# Shaping a minibinder against a TfoX N-terminal domain

The surface this binder covers is a stretch of β-strands bordered by loops, where aromatic and methionine side chains lie among lysines and arginines. It belongs to a bacterial TfoX N-terminal domain-containing protein. The binder, a helical miniprotein of 91 residues, meets it mainly with its third helix.

Target sequence: MTSNELFESIAAKLLSDETITRKKMFGSTGLSIGGKIFARLVKGKLVVKLPRERVEALTLSGMGEPFDPGHGRLMKAWVAVTATAGDEWLTLAEAARDFVGSEPGR

Starting binder: HESLLARFKRFLSEQADRITVEDYKELLEVFFRARDVVRRIRREYAGELGEEVERELERLESELQNVVEALEFGLYYAKEKEAAAEEEEAQ

The two are predicted to dock like this:
């Protein structure tokens, strides 16, 4: 199963919840809750927003690394999870949905 | 009706092909500063501004953070486009 196919499978599962929408953004499609993006596929990696301590743990385990948008600073709450950790992608996307859905300003 | 910051985020996504790496860097500096100032005000004046004002500042900081994140993804996209174009030209 390709990373693209895996992401699409996860998206189909999450979109059964009416509060979740698919949004096109910057040349790719992301998953949104309450107008806030929580997950996207970027160059074959799952990029999700999680609490900083979870991002640090995934980095230390080798499953991912903080997402680098290219301005010399890492996005500390966004982690790029490798396709080799594909078995964890659904769980991480669900955690990201819950984290972002609970953020202030909802 | 949609807030101004929400409209700005939608604009960034819809006009991604026309916005340059330099444009994203300049916008990021502005929005980083704005978010940081709001964050400082919330910290320094906590409990002094009243519930309504405190809720409004929390919302504003959240909206500014969402714009920053949109700009960060836009920068990534813009840099990827520049790299692809340079590679194509060199071949």
């Amino acid at each position: 199963m390709t990373s693209n196919e895996l992401f699409e499978s996860i998206a189909a599962k999450l979109l059964s919840d009416e509060t979740i929408t698919r949004k096109k953004m910057f040349g790719s499609t992301g998953l949104s809750i309450g107008g806030k993006i929580f997950a996207r596929l970027v160059k074959g990696k799952l990029v999700v927003k999680l609490p900083r301590e979870r991002v640090e743990a995934l980095t230390l385990s080798g499953m991912g690394e903080p997402f680098d948008p290219g301005h010399g600073r890492l996005m500390k709450a966004w982690v790029a999870v490798t396709a080799t950790a594909g078995d964890e992608w659904l769980t991480l996307a669900e955690a990201a949905r819950d984290f972002v859905g609970s953020e202030p300003g909802r | 009706h949609e807030s101004l910051l929400a409209r700005f985020k939608r604009f960034l996504s819809e006009q991604a092909d026309r916005i340059t790496v330099e444009d994203y860097k300049e916008l990021l500096e502005v929005f980083f500063r704005a978010r940081d100032v709001v964050r400082r005000i919330r910290r320094e004046y906590a409990g002094e501004l009243g519930e309504e004002v405190e809720r409004e500042l929390e919302r504003l900081e959240s909206e500014l953070q969402n714009v920053v994140e949109a700009l960060e993804f836009g920068l990534y996209y813009a840099k990827e486009k520049e790299a692809a174009a340079e590679e194509e030209e060199a071949q």

All structures here are computed, and every effect on binding is inferred from those models rather than measured. Each variant is built on the baseline, the best design so far, and compared with it.

## 1. What comes of E to W at position 69, A to F at 70 and Y to F at 76?

The modelled interaction gets weaker, and the starting design remains the baseline. Before these helix 3 swaps, binder E69 forms a salt bridge with target K49 and a hydrogen bond with W78, A70 grazes target F26, and Y76 rests on target V42, F67 and P69. The variant has no reliable placement, and the three swaps cannot be judged separately.

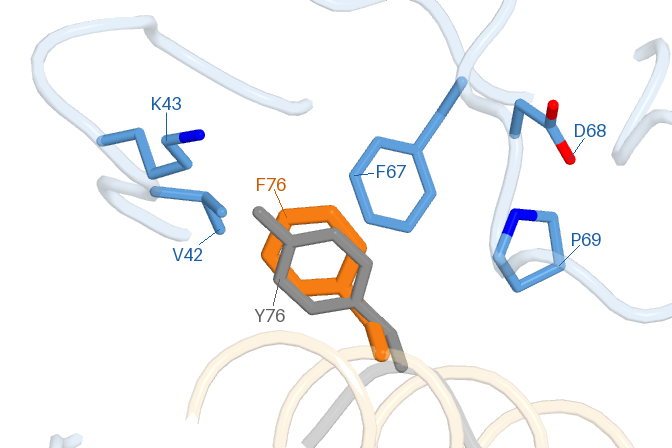
Y to F at binder position 76 near target V42, F67 and P69, with the old side chain gray, the new one orange and target residues blue. Dashes in these pictures mark polar contacts in a single prediction; only those that persist from model to model count as bonds in the text.

## 2. How about E to M at position 58 with K to N at 79?

The pair is predicted to be tolerated, without displacing the baseline. Binder M58 lies against target P104 just as the glutamate does. N79 trades the lysine's contact with target G70 for a hydrogen bond to the neighboring P69 backbone. These look like even exchanges, and added contacts with target R73 and K36 bring no net gain.

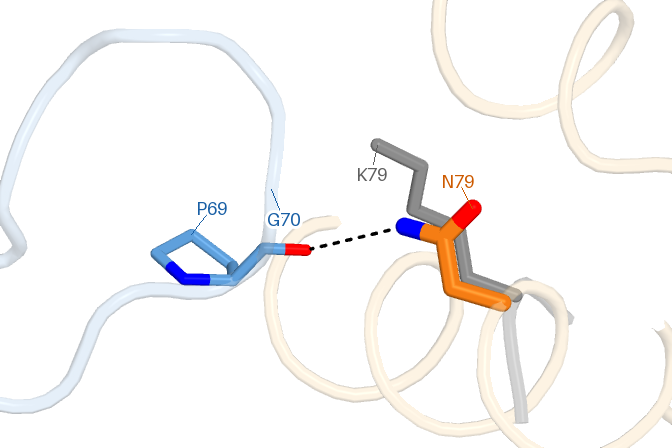
K to N at binder position 79, beside target P69 and G70.

## 3. What does E to F at position 69 do alone?

Predicted affinity falls, so the swap is dropped. The binder's glutamate packs against target K49, M75 and W78 while offering a charge to the lysine and a hydrogen-bond acceptor to the tryptophan. Phenylalanine can offer neither, which probably explains the loss, though the new complex is too uncertain to read.

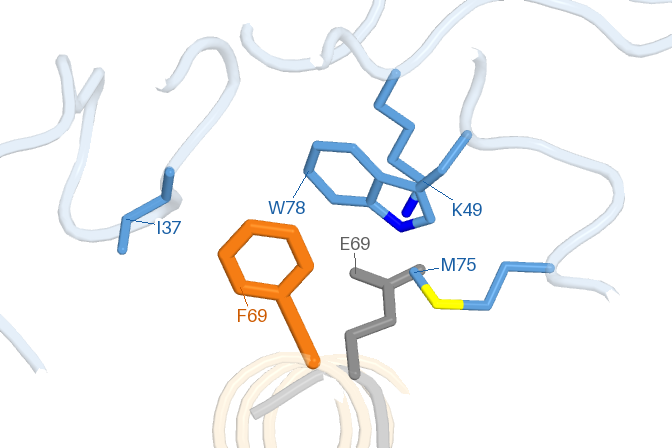
E to F at binder position 69, with target K49, M75 and W78.

## 4. What follows from R to V at position 59 and N to Q at 66?

The modelled interaction gets much stronger, and this variant becomes the baseline. Binder Q66, one methylene longer than asparagine, packs against target K36, which N66 only brushes. Position 59 stays at the fringe of the target's C-terminal tail, but valine removes a positive charge near target R106.

Elsewhere, binder S62 settles against target P104 and F32 against target R73, although binder R35 now lies near that like-charged arginine. Better reach and less repulsion at the tail are both plausible causes, and neither swap can claim the gain alone.

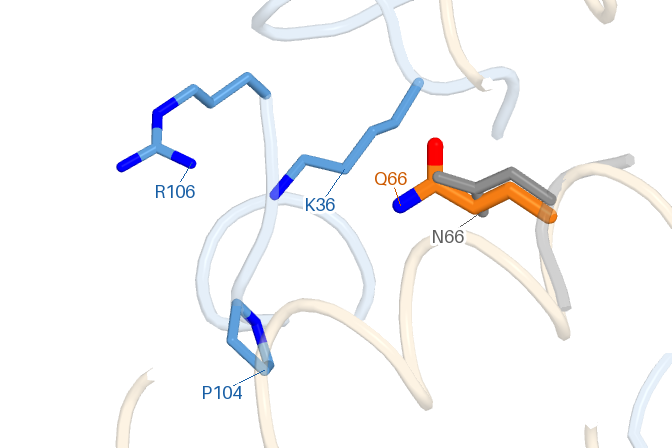
N to Q at binder position 66, near target K36, P104 and R106.

## 5. Where does Y to L at position 76 lead?

It comes out behind in the prediction and is set aside. Leucine keeps target F67 and P69 but no longer reaches V42. The binder also loses the packing of A70 on target F26 and of K79 on target G70. A flat ring may fit here better than a branched chain, though the contacts do not single out a cause.

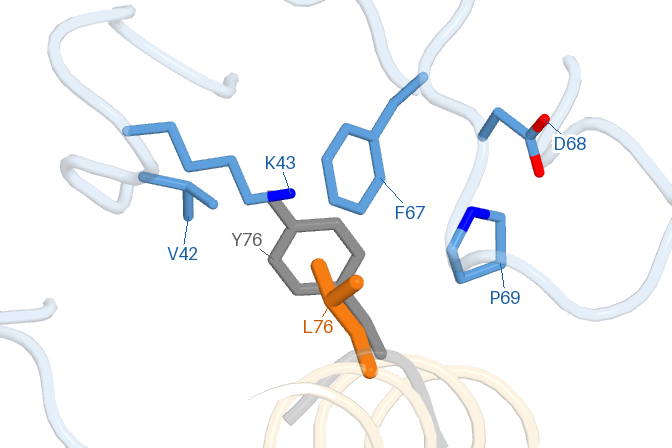
Y to L at binder position 76, with target V42, F67 and P69.

## 6. And E to V at position 72?

Predicted affinity holds about level, and the baseline stands. Binder E72 packs on target P69, H71 and M75 and hydrogen-bonds to the histidine. Valine gives up H71, keeps the other two and adds target L74, which binder F32 and Q65 now also contact. The new contacts seem to offset those lost.

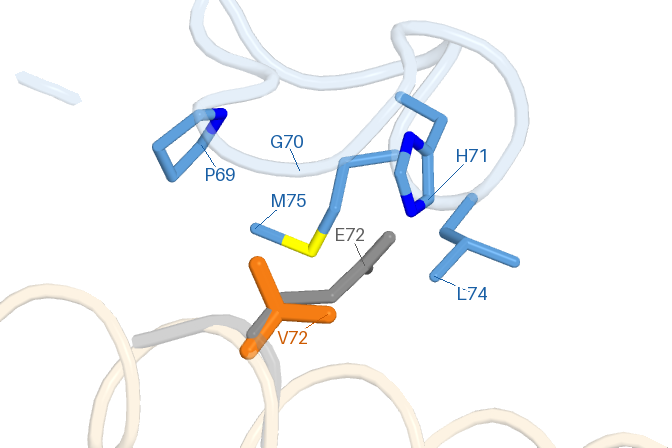
E to V at binder position 72, among target P69, H71, L74 and M75.

## 7. What is the effect of E to R at position 69?

The swap is predicted to be severely damaging and is discarded. It puts a positive charge where the binder's glutamate pairs with target K49. Repulsion in place of attraction is the likely reason, although the prediction settles on no dependable arrangement.

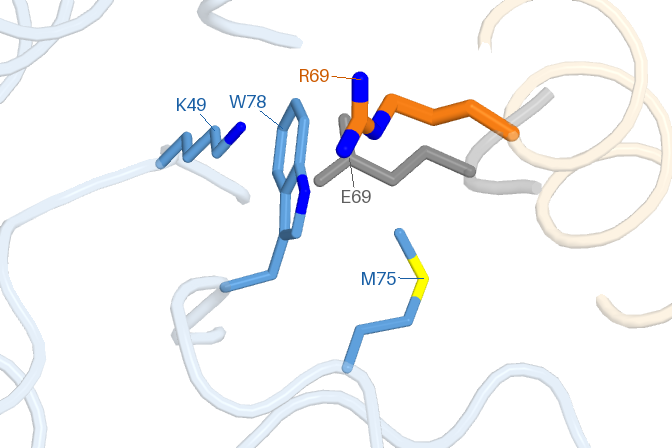
E to R at binder position 69, near target K49, M75 and W78.

## 8. What about E to Q at position 69?

Predicted affinity falls steeply, leaving the baseline unchanged and the variant's placement uncertain. Glutamine has nearly the shape of glutamate and could still accept a hydrogen bond from target W78, but it cannot form a salt bridge with target K49. This close comparison suggests that the negative charge itself matters.

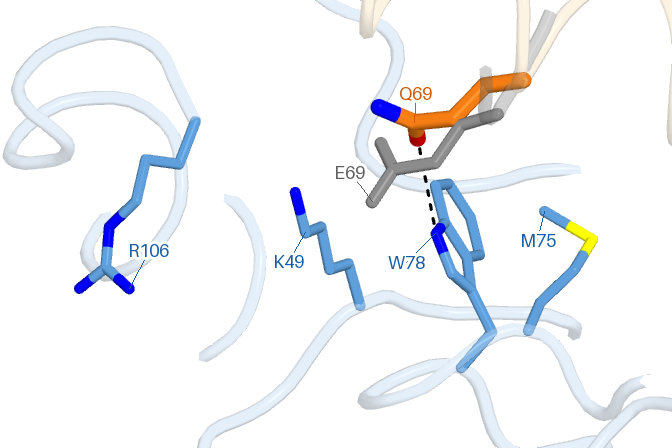
E to Q at binder position 69, beside target K49, M75 and W78.

## 9. How does E to M at position 72 fare?

The modelled interaction gets weaker, so glutamate stays. Methionine keeps target P69 and M75 and exchanges H71 for R73, while binder K79 slips off target G70. Losing H71 cannot be the whole explanation, since valine loses it too. Methionine may simply lack the compensation that valine finds at target L74.

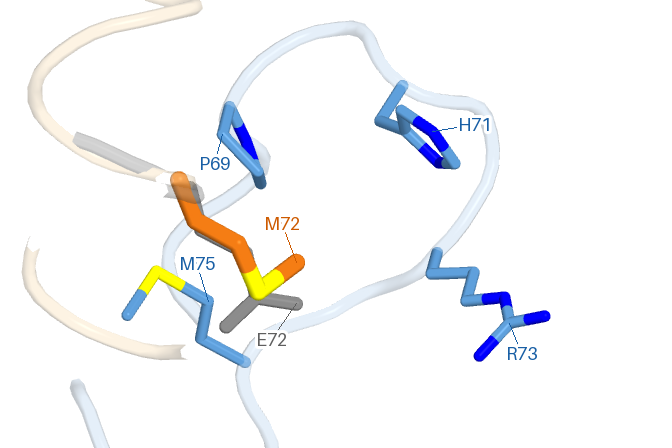
E to M at binder position 72, with target P69, H71, R73 and M75.

## 10. What happens with E to S at position 80?

The prediction shows essentially no change, and the baseline is kept. The binder's salt bridge with target K43 becomes a serine hydrogen bond, and binder Y76 now packs against and hydrogen-bonds to the same lysine. Unlike K49, this loop lysine appears content with neutral polar partners.

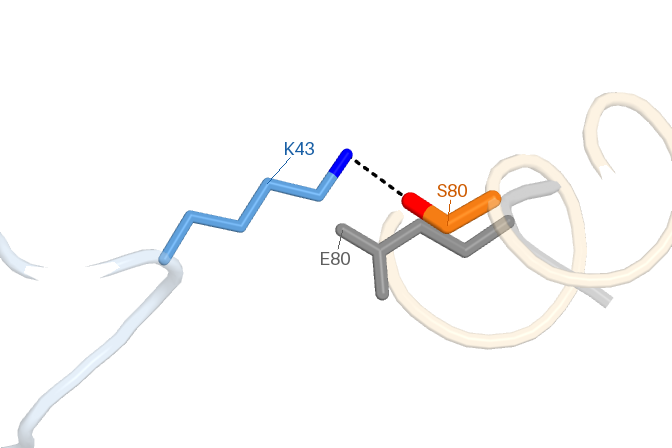
E to S at binder position 80, next to target K43.

## 11. What do E to K at position 63 and E to T at 72 bring?

This variant comes out far behind in the prediction and is dropped. Binder E63 lies lightly against target G105 and R106, where a lysine might be repelled. Threonine at 72 is shorter than the glutamate that bonds to target H71, but so is the tolerated valine. With no trustworthy model of the complex, the cause stays open.

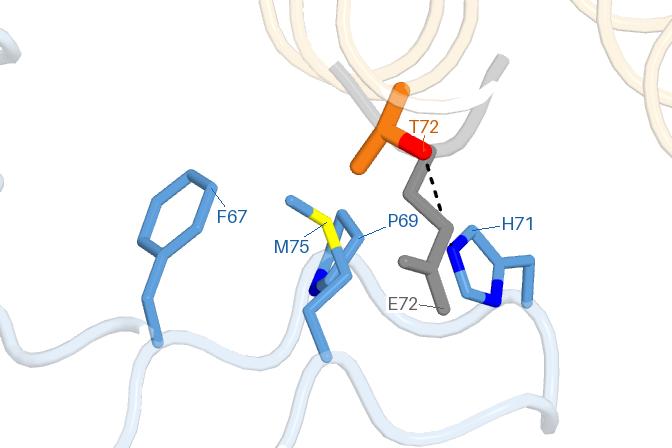
E to T at binder position 72, near target P69, H71 and M75.

## 12. How do A to L at position 6, F to I at 73 and Y to A at 76 play out?

Predicted affinity falls sharply, and none of the swaps is kept. Binder A6, in helix 1, only skims target R106. Binder F73, however, sits among target F26, R40, V47, F67, M75 and W78, with Y76 covering the adjoining patch. Removing both rings probably hollows out the interface, but the binder cannot be placed reliably and no swap is isolated.

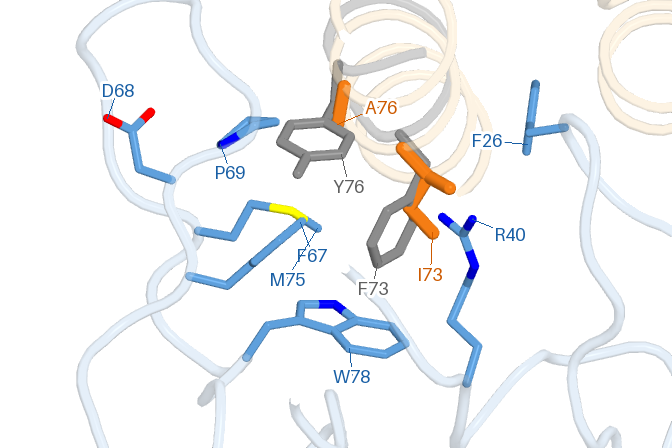
F to I at binder position 73 and Y to A at 76, with target F26, R40, F67, P69 and W78.

## 13. What does F to E at position 73 do?

The modelled interaction gets far weaker, so phenylalanine stays. Target R40 might seem a partner for glutamate, but the rest of the pocket is largely hydrophobic. Losing the ring and burying a charge would both be costly, an inference from the baseline because the variant yields no convincing complex.

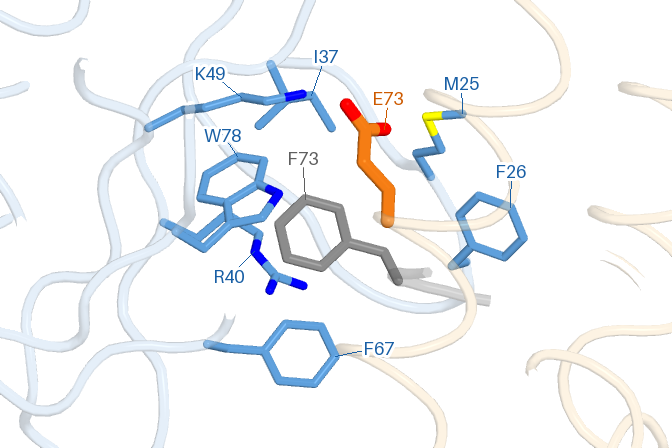
F to E at binder position 73, among target F26, R40, F67 and W78.

## 14. What comes of Y to H at position 76?

The swap is predicted to be advantageous, giving a new baseline. Histidine keeps a flat ring against target F67 and P69, and its backbone now hydrogen-bonds to that of P69. Like leucine it loses target V42, so that contact seems dispensable.

Binder R35 moves away from target R73, while binder F32 and A70 lose packing on target R73 and F26, respectively. The smaller ring may seat the helix better against the loop, and the eased repulsion may help.

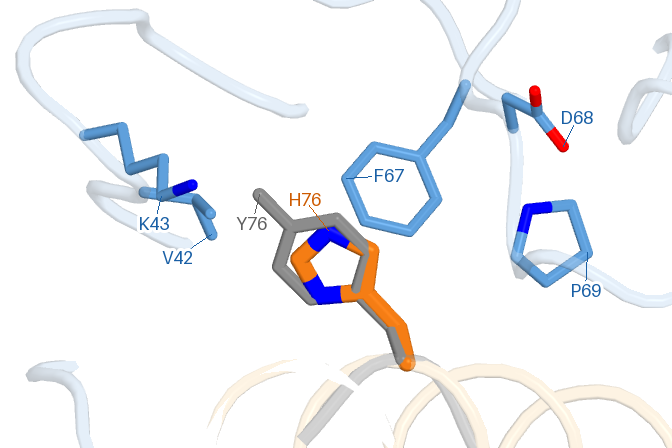
Y to H at binder position 76, with target V42, F67 and P69.

## 15. How about S to N at position 62 with E to K at 72?

The pair is predicted to be highly damaging and is not carried forward. Binder S62 fits against target P104 and hydrogen-bonds to its backbone, where asparagine may be too bulky. Lysine at 72 reverses the charge beside target H71, in a loop that also carries R73. Either could be responsible, and the resulting model is too doubtful to tell.

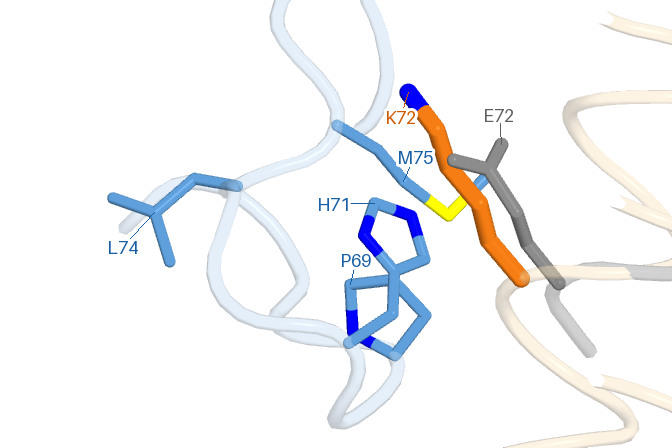
E to K at binder position 72, laid onto the earlier design's pose near target P69, H71, L74 and M75.

## 16. What follows from L to V at position 12, A to V at 70 and K to L at 79?

Predicted affinity rises, and all three swaps enter the baseline. In helix 1, binder V12 packs on target F26, which the baseline's leucine only grazes. V70 lightly meets target F26 and I37. L79 keeps the packing on target G70 without the lysine's hydrogen bond.

Better nonpolar fit may outweigh the costs, which include binder K9 losing its bond to target G35 and binder R35 returning toward target R73. The credit belongs to the set.

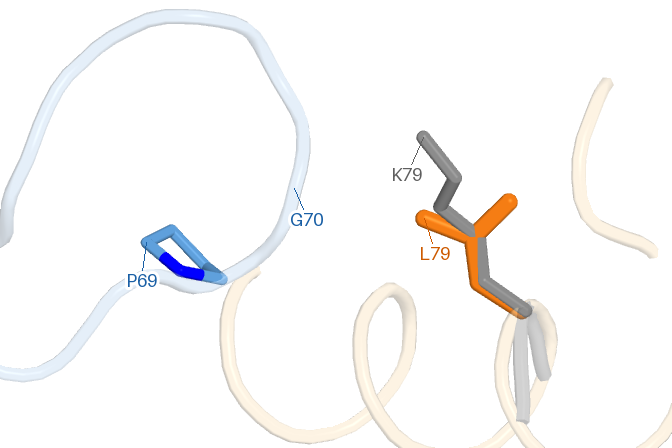
K to L at binder position 79, beside target P69 and G70.

## 17. And S to I at position 13?

This variant comes out ahead in the prediction and takes over as the baseline. The binder's serine, in helix 1, hardly reaches target F26, whereas isoleucine packs on both M25 and F26. Binder V70 also closes in on F26. The larger nonpolar side chain probably covers this greasy loop more fully.

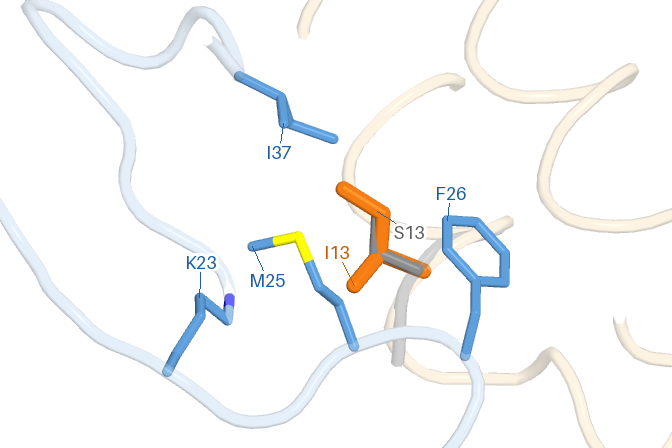
S to I at binder position 13, near target M25 and F26.

## 18. What do Y to L at position 24, E to K at 69 and E to W at 72 produce?

The modelled interaction gets much weaker, and the baseline holds. Binder Y24, in helix 2, makes only glancing contact with target F26, and tryptophan at 72 might crowd target P69 and H71. Lysine at 69 is the chief suspect, since arginine there is damaging alone, but the complex is too uncertain to apportion blame.

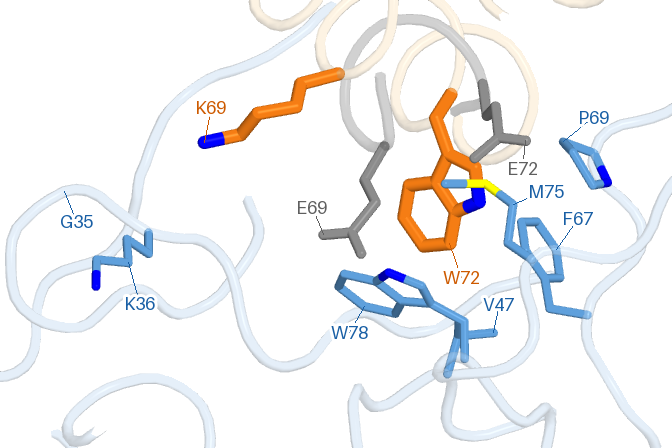
E to W at binder position 72 and E to K at 69, with target F67, P69, M75 and W78.

## What does this target want from a binder?

The best design is variant 17, which combines the swaps of variants 4, 14, 16 and 17. Its interface is modelled with confidence, and its predicted affinity is far above that of the start.

Final binder: HESLLARFKRFVIEQADRITVEDYKELLEVFFRARDVVRRIRREYAGELGEEVERELEVLESELQQVVEVLEFGLHYALEKEAAAEEEEAQ

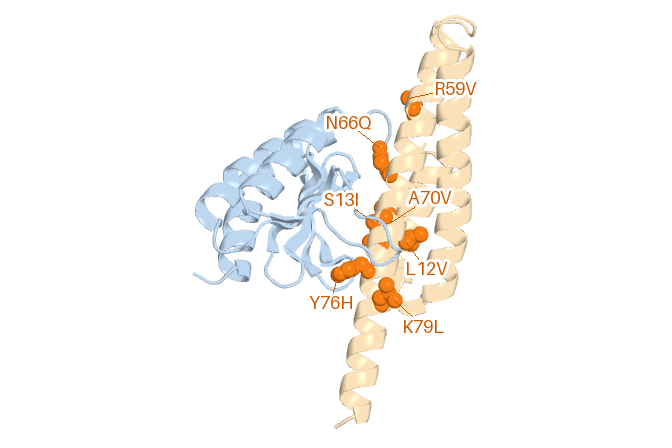
The whole final complex, with the target pale blue, the binder pale orange and side chains that differ from the start as orange spheres.

The predictions favor two anchors on helix 3: a negatively charged E69 facing target K49 and W78, and an aromatic F73 in the largely hydrophobic pocket beside them. Around these, they favor histidine at 76 against target F67 and P69, and nonpolar cover for target M25 and F26, most clearly from binder I13. Binder V59 with Q66, and V12 with V70 and L79, are supported only as groups.

There is some freedom at binder position 72, which takes glutamate or valine, and at 80, which takes glutamate or serine. The models argue against neutralizing or reversing the charge at 69, putting an acid at 73, and using leucine at 76 or methionine at 72.